Client: My target is an RNA polymerase sigma factor from Actinomycetota, possibly a single domain of it. Where does my 63-residue minibinder sit on it?

Target: MIGATVDEKEEFRAIASAQLNRLYATARRLVGDEAEDVVQEALMKAYQNFGQLHDRGAAPAWLMRILVNSCRDRGRARSREPVEVDLDEVEEFSLYRKIAYEDPFPYSDSLHLDFLQRFGKEDVTEVLLLLPEIYRVPLVLVHMQGYATKEVAKLLGVPLGTVLARLHRGRKLFEKTMWDYAEANDLLKEGVR

Starting binder: MSSDDGFDIDLLFSFEFFIDLMKREGKDLSLENVEEFAAKGYLPPGVTPEEFYELLQWYLRRR

Predicted starting complex, target first:
């Protein structure tokens, strides 16, 4: 009886509004300054397909899936340039040991808090953006959005073992990239060189 | 299970997640809210809410 499209528009708007901050926070970590544009693009795609959503209770996860796919599409375009990574060298890298040897703080405990403190609010995002998208996405979803690894596997359409391997390798690559970023941005103590 | 295996990274990610989550929910960075964050299972292994809160104060002094 009632215009289904009017009811769908109102329902979609309510769901999207409830998720908007989480979608934006995720997009900031995945695509940086493009986050606003990507969220708008994802919401448009979601609206176009909202009538196909079987379970309205699944809308939060469904929206996130659409957002992540939109971020991945942009990441693929930005990642066309080769990123040469020596996976064996990355696997052997330890940020903990690198700091202890090359940037020690006499009163630091084993947590290296002095080193972490030098990173400003945007530096973590900048390091994430330097990672290949294949590693960046699972890291952000698990460690910064609180998804279980099984949820990420379902969201990305890959086996759980693939998610676990990407998280392991992604964490090692983040450590290496974080050190390189600190060197490149003068975040290391004078005399570390 | 090695405790050295990305330990600093776990703490860093948890700080950033907590800060983002509190901003999203309109909550302050109080110990009470750290306790709720911990109850959701978001702290690194072996870190108590009180330890996380103290370490977070160090982390927040950057700049």
């Amino acid at each position: 009886m009632i215009g289904a499209t009017v009811d769908e528009k109102e329902e979609f708007r309510a769901i999207a509004s409830a998720q908007l901050n989480r979608l934006y926070a995720t997009a900031r970590r995945l695509v940086g300054d493009e986050a606003e544009d990507v969220v708008q693009e994802a919401l448009m795609k979601a609206y176009q397909n909202f009538g196909q959503l079987h379970d309205r209770g699944a809308a939060p996860a469904w929206l996130m899936r659409i957002l992540v796919n939109s971020c991945r599409d942009r990441g693929r375009a930005r990642s066309r340039e080769p990123v040469e990574v020596d996976l064996d060298e990355v696997e052997e890298f330890s940020l903990y040991r690198k700091i202890a040897y090359e940037d020690p703080f006499p009163y630091s405990d084993s947590l290296h808090l002095d080193f972490l403190q030098r990173f400003g609010k945007e530096d973590v995002t900048e390091v994430l953006l330097l990672l290949p998208e294949i590693y960046r996405v699972p890291l952000v979803l698990v460690h910064m959005q609180g998804y279980a690894t099984k949820e990420v596997a379902k969201l990305l359409g890959v086996p759980l073992g693939t998610v676990l391997a990407r998280l392991h390798r992604g964490r090692k690559l983040f450590e290496k990239t974080m050190w390189d970023y600190a060197e490149a941005n003068d975040l290391l103590k004078e005399g570390v060189r | 299970m090695s405790s050295d295996d990305g330990f600093d990274i776990d703490l860093l990610f948890s700080f950033e997640f907590f800060i983002d989550l509190m901003k999203r929910e309109g909550k302050d960075l109080s110990l009470e809210n750290v306790e709720e964050f911990a109850a959701k299972g978001y702290l690194p292994p072996g870190v108590t809410p009180e330890e996380f809160y103290e370490l977070l104060q160090w982390y927040l002094r950057r700049r």

Consultant: On a mostly helical site, with a hydrophobic patch around target L116, V124, M144, F174 and M178, bordered by R29 and R171. The binder's first helix supplies most contacts. Every structure and binding change here is computed from modelled interfaces, not measured.

Client: What do F7L, E16D and F17L do together in that helix?

Consultant: Computed binding falls sharply, with no reliable pose. Binder F7 has no steady contact, but E16 forms a salt bridge with target R29, and F17 rests against target M144, Q145 and G146. Shortening the acid or removing the ring could each be responsible.

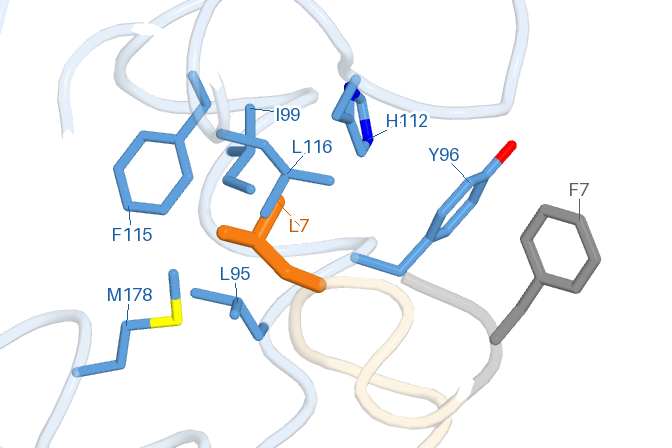
F7L near target L95, Y96 and H112, with the old side chain gray, the new one orange and target residues blue. Each close-up shows one of several predicted models, with close polar atoms joined by dashes; a bond that most other predictions lack is treated as absent in the text.

Client: And E16L alone?

Consultant: It is predicted to bind far more weakly. Besides pairing with target R29, the glutamate touches V124 and M144. Leucine cannot form that salt bridge, and no dependable pose emerges, suggesting that nothing in this particular background makes up for the loss.

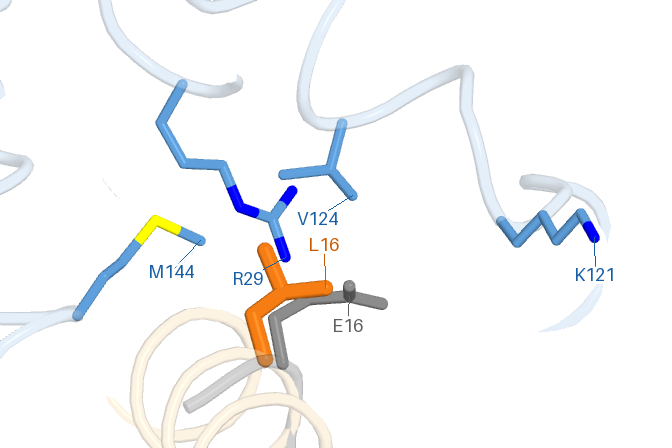
E16L beside target R29, K121, V124 and M144.

Client: What about E16Y, D20W and R62W?

Consultant: That design underperforms badly in silico and cannot be placed with confidence. Both binder acids that pair with target R29 become aromatics, as does the tail arginine that hydrogen-bonds to the target's F119 backbone. Lost polar contacts or added bulk may be the cause.

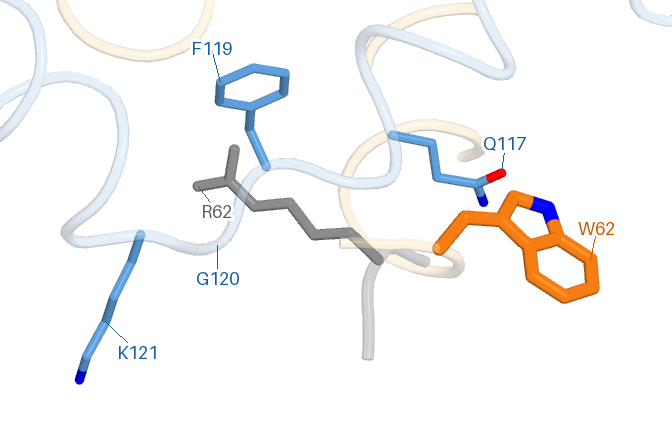
R62W near target Q117, F119 and G120.

Client: How do D4L, F13L and E16Y fare?

Consultant: The modelled interaction gets much weaker, leaving the pose uncertain. Binder D4, in the opening loop, has no lasting partner, whereas F13 lies against target H143, M144 and F174. Leucine may fill that space poorly, but the E16 salt bridge goes too.

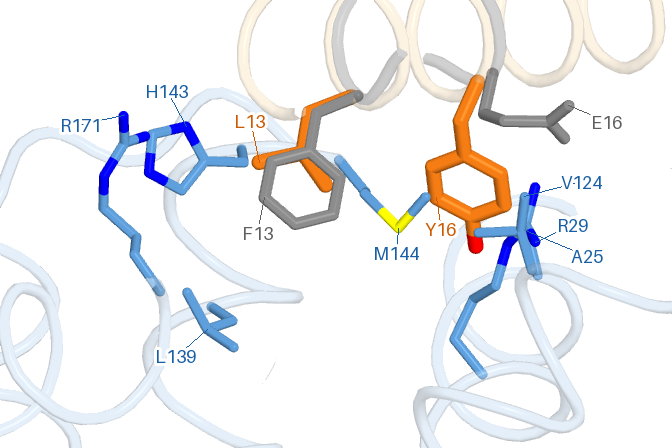
E16Y and F13L among target R29, V124, H143 and M144.

Client: Suppose the edits are G6S, L12D and Y42N?

Consultant: Expect a far weaker binder, with no clear placement. In the binder's loops, G6 grazes target E175 and Y42 touches target G146. Binder L12 nestles among target L116, V124, F174 and M178, where burying a charge is plausibly costly, although that edit is not isolated.

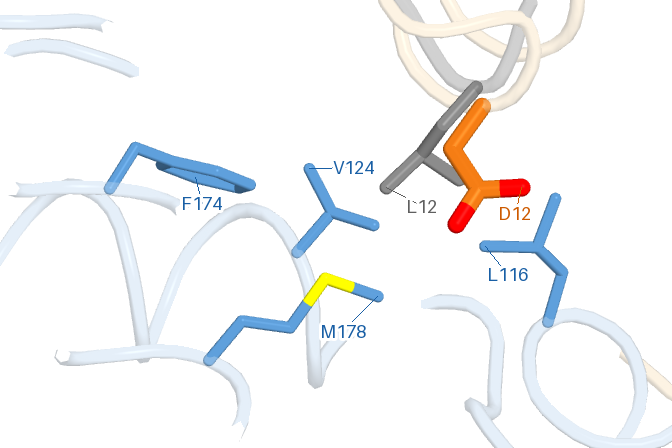
L12D facing target L116, V124, F174 and M178.

Client: And D10E, L12E and R24Y, all in the first helix?

Consultant: Computed binding goes far down, again without a trustworthy pose. Another acid faces the hydrophobic patch. Lengthening binder D10 might also disturb its salt bridge with target R171, while tyrosine replaces an arginine lying against target N21 and R22.

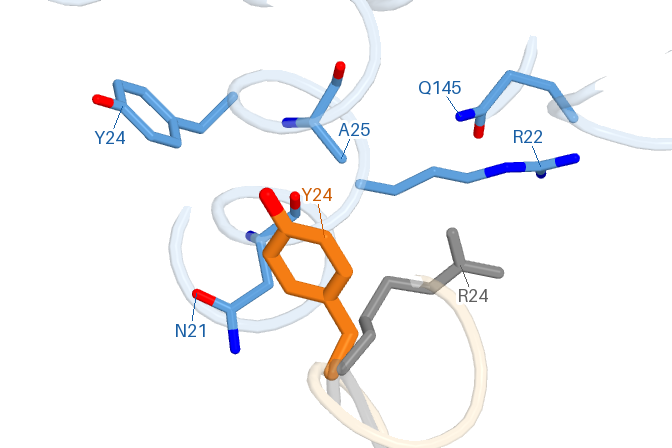
R24Y near target N21, R22 and Q145.

Client: What happens with I9V, L11K and E16R?

Consultant: The prediction is much weaker binding and an unresolved pose. Valine trims binder I9, which contacts target F174 and E175, and lysine adds charge where L11 brushes target L113. Arginine at 16 may repel target R29, though these effects cannot be separated.

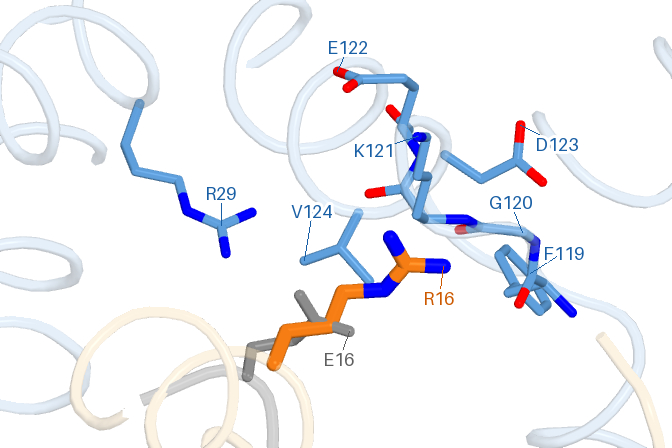
E16R near target R29, K121 and V124.

Client: How about F17I by itself?

Consultant: It underperforms heavily in silico, with no convincing pose. Isoleucine is still hydrophobic, so the target surface at M144, Q145 and G146 probably suits the reach and flat face of a ring better than a short, branched chain.

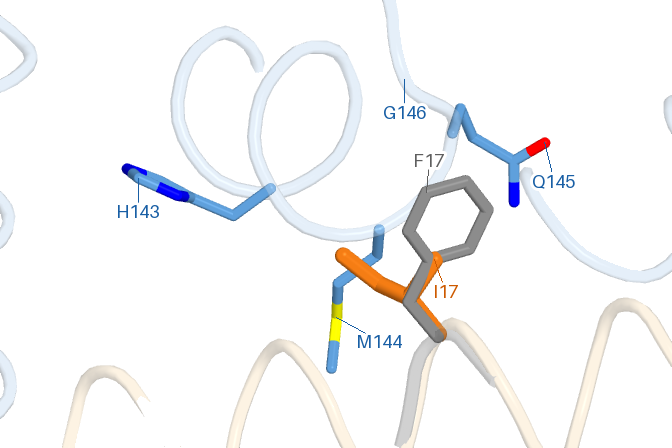
F17I beside target M144, Q145 and G146.

Client: What does G6D do in the opening loop?

Consultant: Computed binding is essentially unchanged, so the starting design remains the current lead. A glancing contact with target E175 gives way to one with Y96, and neither seems to contribute much.

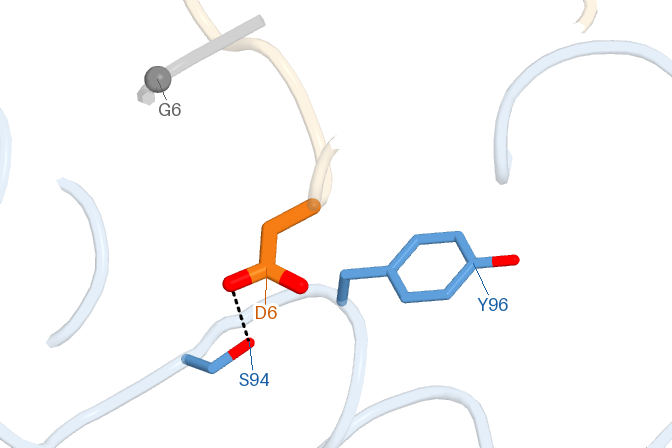
G6D near target S94 and Y96.

Client: And S2P, in the same loop?

Consultant: It is predicted to bind more tightly and becomes the current lead. Neither residue holds a target contact, but the pose shifts. Binder E16 gains a salt bridge with target K121, D20 a hydrogen bond to target Q145, and K23 contact with target N21. Binder R24, Y42 and R62 lose their packing against target N21, G146 and Q117, respectively. Proline may act indirectly by stiffening the loop.

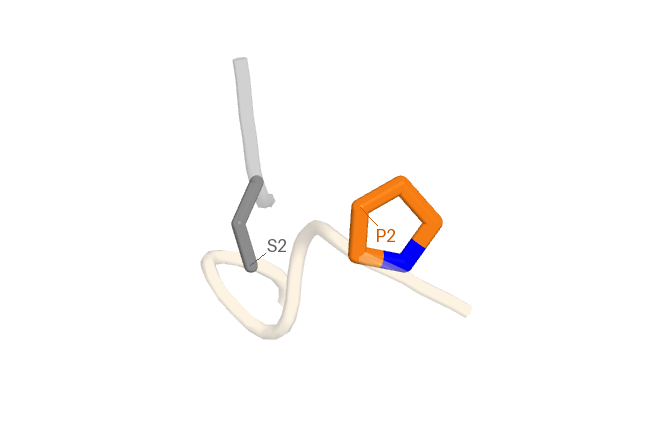
S2P, with no target residue close enough to draw.

Client: With P2 carried forward, what does R24I do?

Consultant: The modelled interaction weakens greatly, and no firm pose remains. Binder R24 lies against target R22 despite their like charges. Removing that repulsion might seem helpful, so the contacts explain this poorly; perhaps the long side chain's packing matters more.

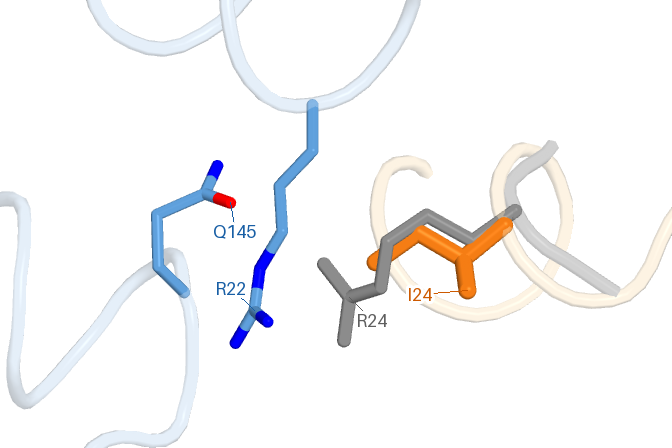
R24I near target R22 and Q145.

Client: What about D8L, E16L and P45E together?

Consultant: This design outperforms the current lead in silico, and all three edits carry forward. Binder D8 has no steady partner in the S2P design, whereas L8 nestles against target L95, Y96, H112 and L116. L16 gives up salt bridges with target R29 and K121 and lies against G120, K121, V124 and M144. Binder loop position 45 has no stable contact either way.

The pose shifts too. Binder L12 reaches target F119, F13 reaches target V124, and the G6 backbone hydrogen-bonds to target E175, while binder D20, K23 and Y59 let go of target Q145, N21 and G120. Since E16L alone hurts the starting design, its effect seems to depend on context, perhaps on the added packing from L8.

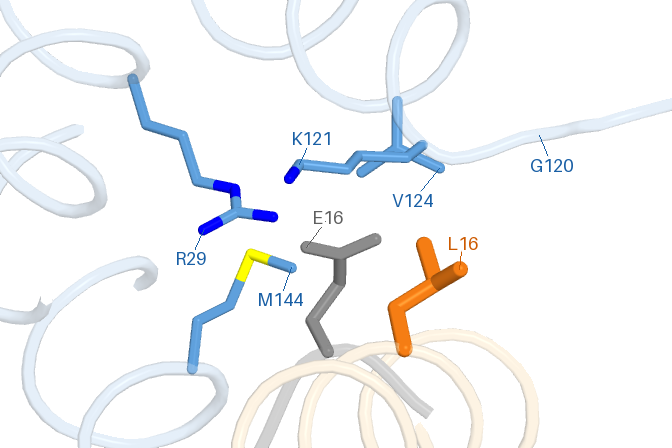
E16L among target R29, G120, K121, V124 and M144.

Client: How does P2D compare?

Consultant: Predicted binding holds about level, so P2 stays. Neither residue keeps a target contact, and proline's rigidity appears dispensable in this background.

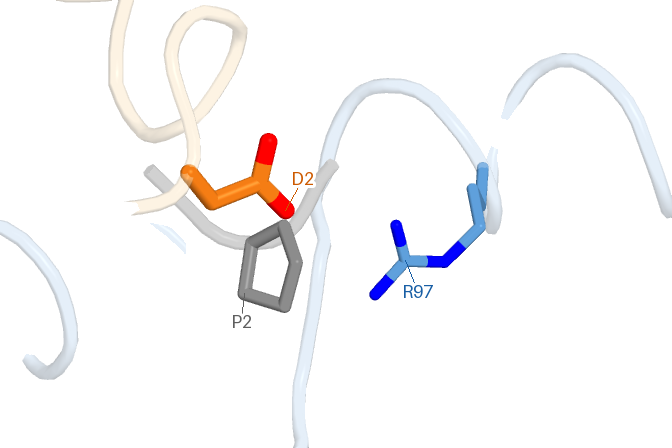
P2D with target R97.

Client: And G6Q?

Consultant: Computed binding drops steeply. Glycine's backbone hydrogen bond to target E175 gives way to glutamine bonding with both R171 and E175. However, binder D5 loses its salt bridge with target K172, and I9 its contact with target R171. The new side chain may disrupt its neighbours more than it helps.

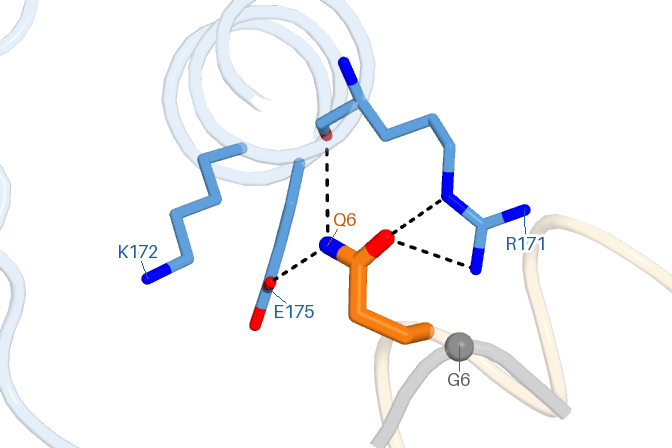
G6Q beside target R171, K172 and E175.

Client: What does L8S do in the first helix?

Consultant: It is expected to make a much weaker binder, with no settled pose. Small, polar serine probably cannot cover target L95, Y96, H112 and L116 as leucine does. This single edit supports L8 as an anchor of the current lead.

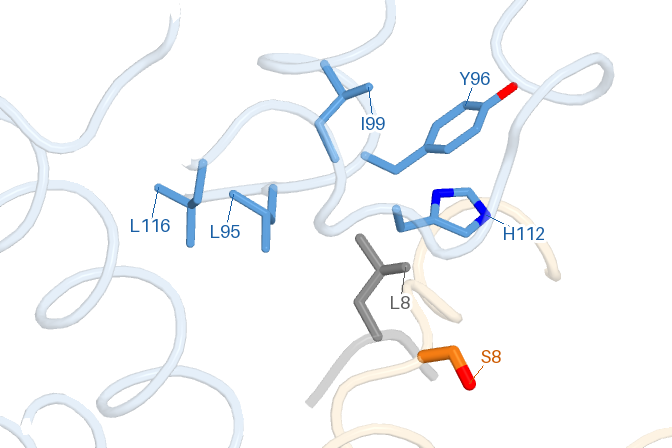
L8S facing target L95, Y96, H112 and L116.

Client: And R62T, in the tail?

Consultant: The modelled interaction gets stronger, making this the current lead. The arginine only skims target Q117, and threonine has no lasting contact, so the local contacts do not explain the gain.

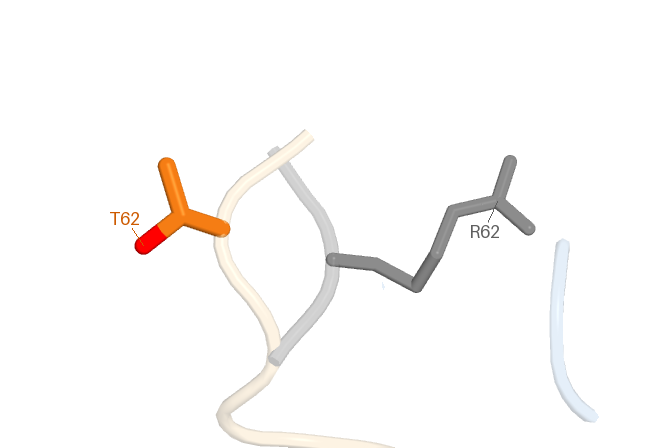
R62T, with no target residue near enough to show.

Client: Which design is best overall?

Consultant: The one carrying S2P, D8L, E16L, P45E and R62T, predicted to bind far more tightly than the start: MPSDDGFLIDLLFSFLFFIDLMKREGKDLSLENVEEFAAKGYLPEGVTPEEFYELLQWYLRTR

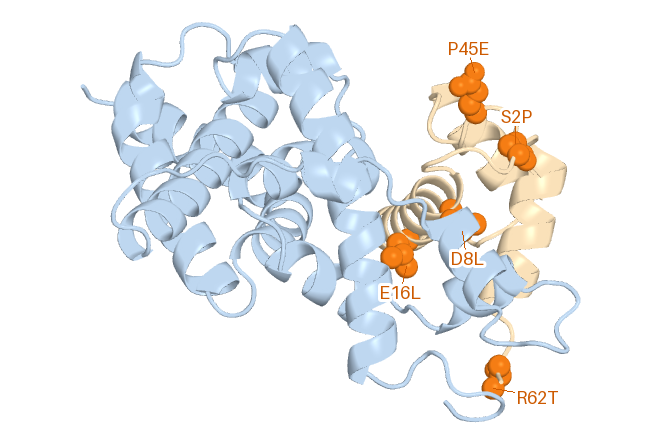
The whole final complex, with the target pale blue, the binder pale orange and side chains that differ from the start as orange spheres.

Client: So what does this target want from a binder?

Consultant: The predictions favor a hydrophobic face on the first helix. Binder L8 covers target L95, Y96 and H112; L12 meets target L116, V124 and M178; I9 and F13 share target F174; and F17 lies over target M144 to G146. Single edits best support leucine at 8 and a ring at 17. Leucine at 16 fits against target V124 and M144, but is favored only alongside other edits.

Around that face, the favored design pairs binder acids D10 and D20 with target R171 and R29, and keeps arginine at 24. Its third helix lays L55, W58 and Y59 along target L113, L116 and Q117, while binder R63 forms a salt bridge with target D114.

The predictions argue against serine at binder position 8, isoleucine at 17 or 24, glutamine at 6 and, less certainly, acids at 12. They also discourage giving up the salt bridge at 16 without compensating contacts elsewhere.